Biochemist: The target is a tRNA-uridine aminocarboxypropyltransferase from Oceanospirillales, possibly just one domain: MSSEFVQKRRHCEQCRRPLSVCLCPYIHVFSSPVELIIWQDPTEARHPLSTAPLLHKSIAGSRLLVADCLQPQDIFAAGEQSTTALLYPFTHKPALAENARIHIRQLLILDGTWRKVRRLLHLNPWLNDLPHIVLTPQQPSGYAIRASQQCGGLSTIEAGVSALQWLDPSQDYQPVLRVLNRMVEVQQGFGHKG

The starting design is an 83-residue minibinder: NNYSEIEREEEFEYKGYKIKATLFSDGGVEILIYKDHEDYDWFVVGRIDVDYETKEIEGAFFFLPDISELSEEIVEKALELLK

How does it sit?

Structural biologist: Every structure and outcome here is computed, with no experimental confirmation. The binder lays its strands and loops against the target. Its D51 and E58 form salt bridges with target R115, its F63 nestles among target L49, Y143, V184 and Q187, and its N-terminal loop rests near target R119.

Biochemist: The first design changes the binder's D to Q at position 26, D to N at 41, D to Q at 51 and E to Q at 56. What happens?

Structural biologist: Originally D26 and D51 hold target R115, D41 touches target K8, and E56 has no stable partner. The modelled interface deteriorates. Q26 moves to target R119, N41 loses contact, and Q51 touches R115 without a salt bridge. Removing negative charge beside that arginine probably contributes.

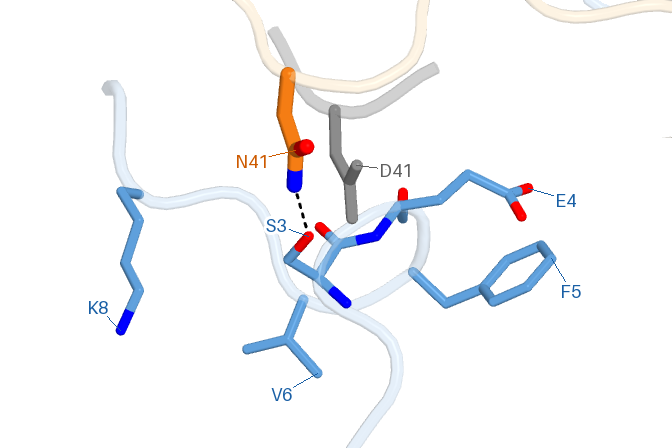
D to N at position 41 near target F5 and K8, with the old side chain gray, the new one orange and target residues blue. Here and below, any dashes link polar atoms that lie close in one sampled model; only those that persist from model to model count as bonds in the text.

Biochemist: What about H to S at position 37, V to F at 44, R to E at 47 and V to I at 75?

Structural biologist: H37 touches target F190, V44 meets target P48, L49 and Q187, and R47 bonds with target E44 and H47. V75, in the helix, has no steady contact. The modelled interface is about the same, so the starting design stays. S37 loses contact, F44 adds target H47, and E47 keeps only its hydrogen bond to H47. Losing attraction to target E44 may be offset by losing repulsion from target K116.

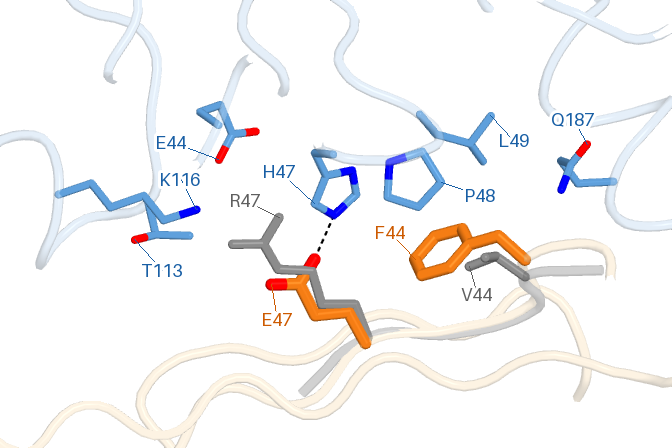
V to F at position 44 and R to E at 47, near target E44, H47 and P48.

Biochemist: And Y to M at position 40, I to H at 57, G to I at 59 and F to Q at 62?

Structural biologist: Y40 touches target P18 and F190 and hydrogen-bonds to S20. I57 grazes target Q150, G59 has no partner, and F62 pairs backbones with target I145. This design is less likely to bind, by the model. M40 keeps only F190, H57 and I59 make no steady contact, and Q62 loses the pairing. Either missing hydrogen bond could matter.

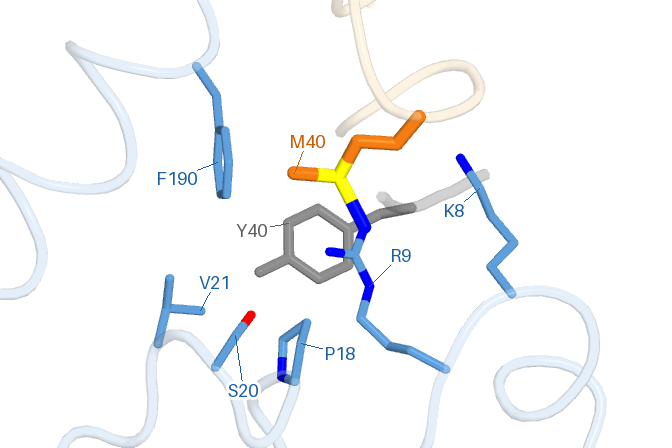
Y to M at position 40, near target P18, S20 and F190.

Biochemist: How do K to R at position 35 and F to L at 63 fare?

Structural biologist: K35 bonds to the backbone of target G191, and F63 occupies the patch around target Y143. The modelled interface holds level, and neither substitution is kept. The binder shifts: R35 bonds to the backbone of target Q187 and F190, while L63 trades target L49 and Y143 for M183. The new contacts may compensate for the old.

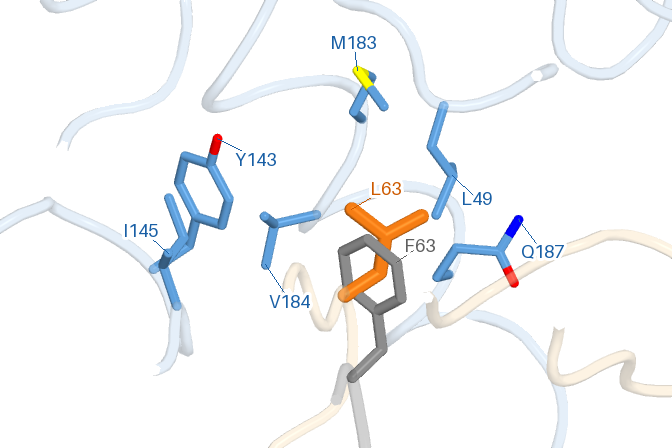
F to L at position 63, near target L49, Y143 and M183.

Biochemist: What of Y to K at position 3 and S to M at 4?

Structural biologist: In the N-terminal loop, Y3 lies against target D68 and S4 against target R119. The modelled interface improves, making this the best design so far. K3 only brushes D68 and R119, but M4 spans target T43 and R119. Methionine's long, flexible side chain plausibly fills space that serine cannot, though the two substitutions are not separated.

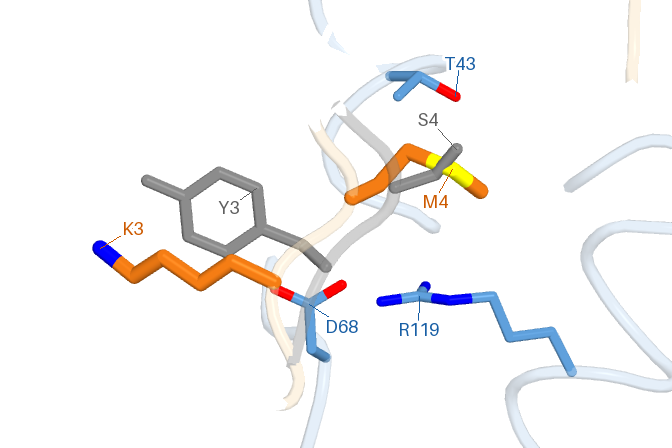
Y to K at position 3 and S to M at 4, near target T43, D68 and R119.

Biochemist: Building on that, what about K to L at position 3, H to S at 37, R to E at 47 and A to S at 60?

Structural biologist: K3, H37 and A60 have only glancing contacts, while R47 bridges to target E44. The model makes binding less likely. The binder shifts, L3 meets target D68, E47 bridges to target R146, and both serines lack steady partners. E47 has already appeared without a net cost, so the shift, with binder Y34 leaving target F5, may matter more than the charge reversal alone.

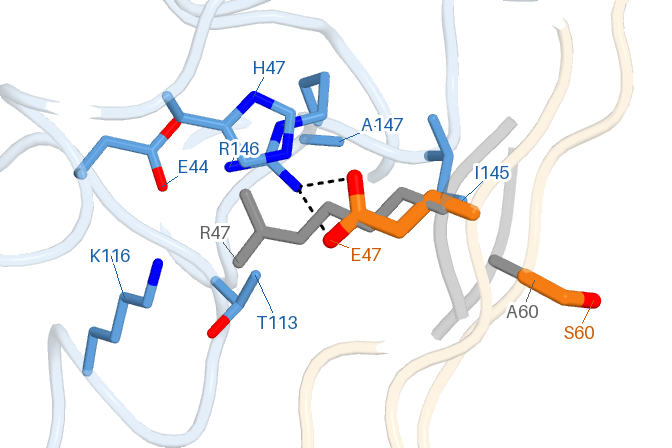
R to E at position 47 and A to S at 60, near target E44, H47 and R146.

Biochemist: And G to E at position 27 with D to W at 41?

Structural biologist: G27 grazes target R115, while D41 touches target Q7 and K8 and bonds to the K8 backbone. The modelled interface is essentially unchanged, so neither is carried forward. E27 still only grazes R115, and W41 keeps just Q7. That hydrogen bond seems dispensable in this setting.

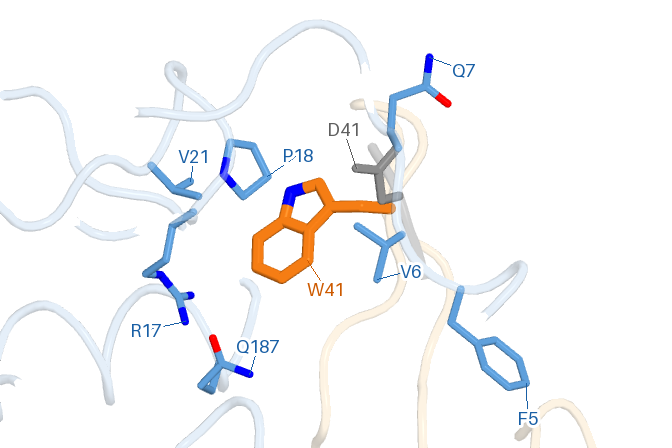
D to W at position 41, near target F5, V6 and Q7.

Biochemist: What follows from M to Y at position 4, F to S at 24, Y to M at 40 and F to Y at 61?

Structural biologist: M4 and F24 share target T43, Y40 touches target F190, and F61 covers target Y143 and A144. Here the modelled interface deteriorates. Y4 exchanges target R119 for K116, S24 loses contact, M40 keeps F190, and Y61 keeps only Y143. Poorer packing around T43 is one possible cause.

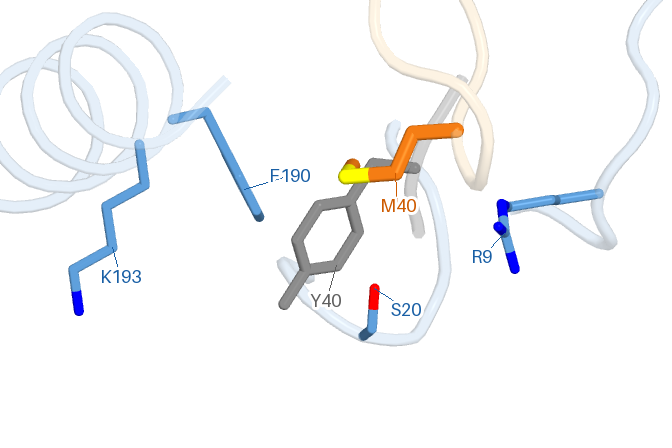
Y to M at position 40, near target S20 and F190.

Biochemist: How about F to Y at position 24, D to P at 26, L to Y at 32 and F to I at 61?

Structural biologist: Their target partners are T43 for F24, R115 for D26, H47 for L32, and Y143 and A144 for F61. By the model, this design is less likely to bind. Y24 keeps T43, Y32 adds target L49, and I61 keeps Y143. P26 retains the backbone bond to R115 but loses the packing and the negative charge, which may be the cost.

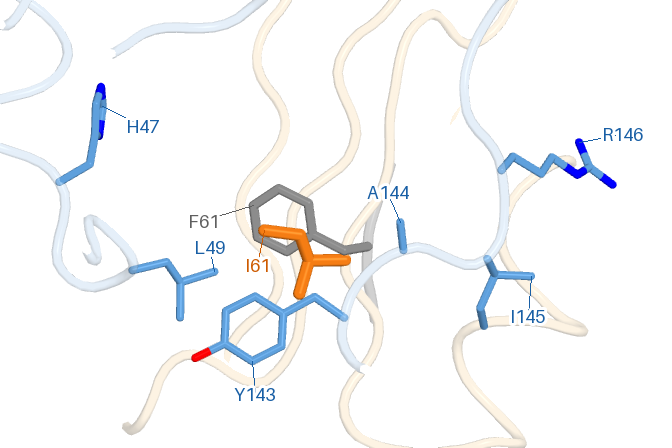
F to I at position 61, near target Y143 and A144.

Biochemist: And M to S at position 4, K to V at 20, H to S at 37 and L to D at 64?

Structural biologist: M4 spans target T43 and R119, K20 has no partner, H37 skims target F190, and L64 touches target G191. The modelled interface deteriorates. S4 bonds to target K116 but gives up T43, while contacts at the other positions change little. Losing nonpolar bulk at 4 or 64 could be responsible.

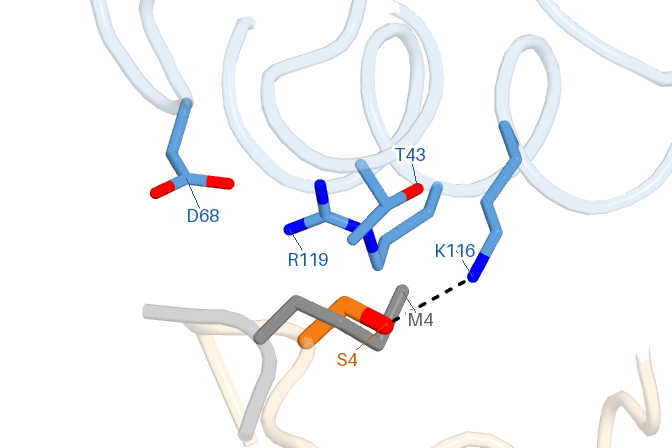
M to S at position 4, near target T43, K116 and R119.

Biochemist: What about L to T at position 32, V to A at 44, F to T at 61 and F to Y at 62?

Structural biologist: L32 touches target H47, V44 sits on target P48 and L49, F61 covers target Y143 and A144, and F62 pairs with target I145. The modelled interface improves, and this becomes the best design so far. T32 now hydrogen-bonds to H47, A44 keeps valine's contacts, T61 retains Y143, and Y62 preserves the pairing. A polar partner for the histidine and smaller side chains may seat the sheet better, but no substitution can be credited alone. T61 also loses A144, so that loss is a weak explanation for the earlier setbacks.

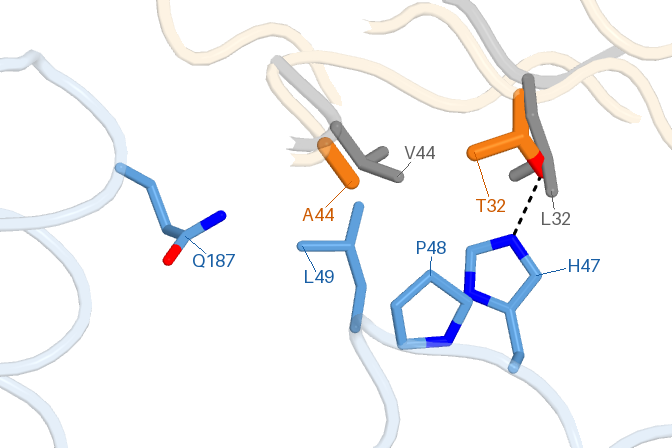
V to A at position 44 and L to T at 32, near target H47, P48 and L49.

Biochemist: From there, what about N to Q at position 2, D to E at 36, G to P at 59 and A to S at 60?

Structural biologist: N2 contacts target R119 and L123, D36 bridges to target K8, and G59 and A60 scarcely reach the target. Binding becomes less likely, by the model. The binder shifts, Q2 trades L123 for target C69, E36 loses the bridge, P59 meets target W114 and G153, and S60 stays marginal. The lost bridge, or proline distorting its strand, may be to blame.

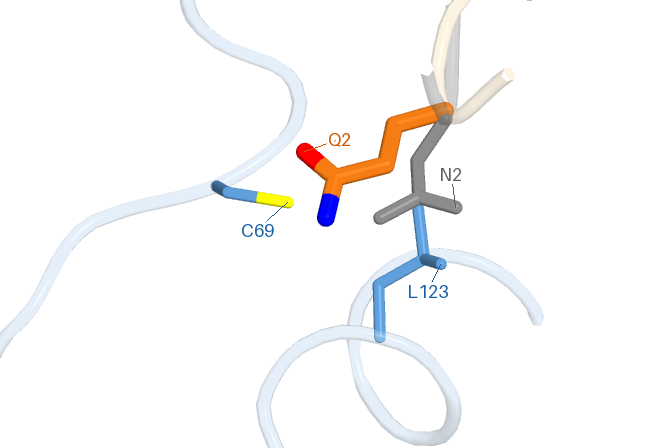
N to Q at position 2, near target C69 and L123.

Biochemist: And K to N at position 3, F to N at 24, G to R at 27 and L to R at 64?

Structural biologist: K3 and G27 have faint contacts, F24 rests on target T43, and L64 on target Q188. The modelled interface deteriorates. All the new residues merely skim the target, and binder E9 loses its salt bridge to target R46. Lost hydrophobic packing is a likely reason, and R27 also brings positive charge near target R115.

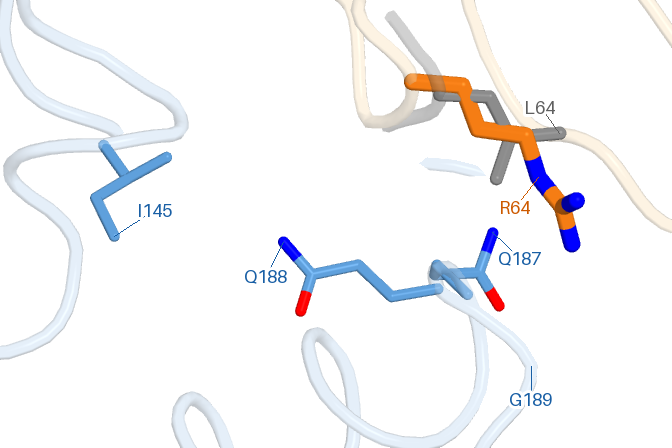
L to R at position 64, near target Q187, Q188 and G189.

Biochemist: What do A to K at position 60 and Y to P at 62 do?

Structural biologist: A60 grazes target A147, and Y62 pairs backbones with target I145. The result is less likely to bind, by the model. K60 makes only light contact, and the pairing disappears. Proline lacks an amide hydrogen and fits strands poorly, which probably explains that loss.

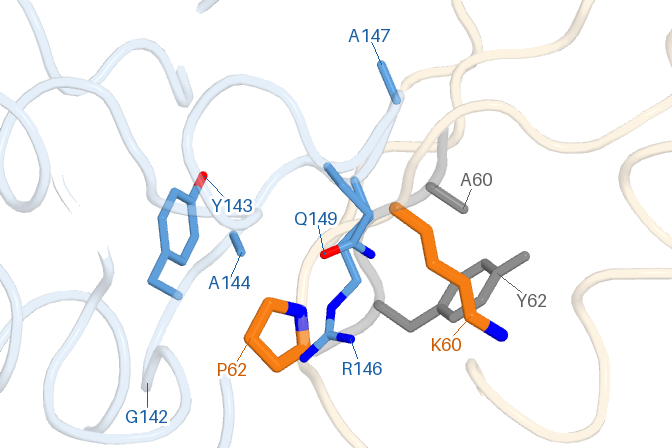
Y to P at position 62 and A to K at 60, near target A144, R146 and A147.

Biochemist: How about N to Y at position 2, M to Y at 4, D to W at 41 and R to K at 47?

Structural biologist: N2 makes a backbone hydrogen bond with target R119, M4 spans target T43 and R119, and R47 bridges to target E44. D41 now bonds to the backbone of both target K8 and R9. The modelled interface deteriorates. Y2 loses its bond and W41 all steady contact, while Y4 adds target K116 and K47 keeps the bridge. Tryptophan at 41 is tolerated earlier, so either D41 matters more in this setting or the other substitutions carry the cost.

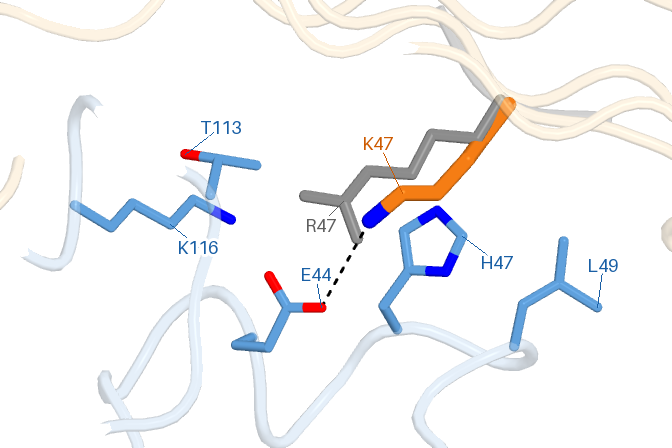
R to K at position 47, near target E44, H47 and K116.

Biochemist: And D to W at position 26, D to Y at 41, D to H at 49 and D to Q at 51?

Structural biologist: D26 and D51 hold target R115, D41 lies along target Q7 to R9, and D49 touches target T113. The modelled interface deteriorates sharply. W26 leans on target R115 and R119, Y41 meets target R9, P18 and F190 without backbone bonds, and H49 keeps T113. Q51 offers R115 a hydrogen bond in place of a salt bridge. As in the first design, stripping acids from around this arginine probably hurts.

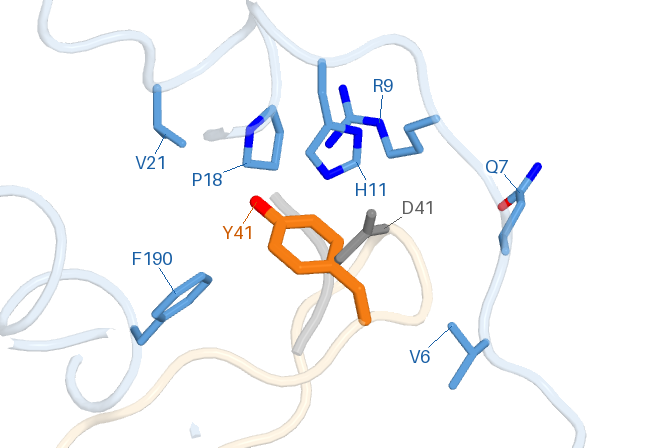
D to Y at position 41, near target R9, P18 and F190.

Biochemist: Which design is best overall?

Structural biologist: The one carrying K3, M4, T32, A44, T61 and Y62: NNKMEIEREEEFEYKGYKIKATLFSDGGVEITIYKDHEDYDWFAVGRIDVDYETKEIEGATYFLPDISELSEEIVEKALELLK

By the model, it is far more likely to bind than the start, and its interface is confidently predicted.

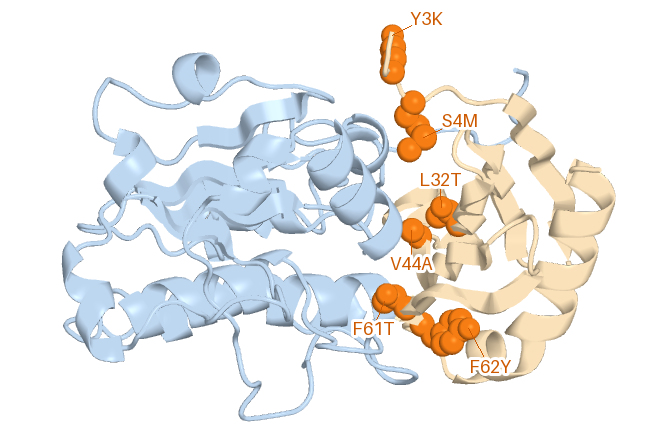
The final complex, with the target pale blue, the binder pale orange and side chains that differ from the start as orange spheres.

Biochemist: So what does this target want from a binder?

Structural biologist: The predictions favor acids at binder positions 26, 51 and 58 around target R115, and aspartates at 36 and 41 beside target K8. They favor methionine at 4 and phenylalanine at 24 against target T43, with hydrophobic residues at 63 and 64 along the target helix bearing Q187. In the sheet, they favor a small hydrogen-bonding residue at 32 for target H47, compact side chains at 44 and 61, and an aromatic residue at 62 whose backbone pairs with target I145.

Because the substitutions come in groups, each preference is an inference. The predictions argue against neutralizing the acids around target R115, putting small polar residues at binder position 24 or charges at 64, and placing proline in the strand at 59 or 62.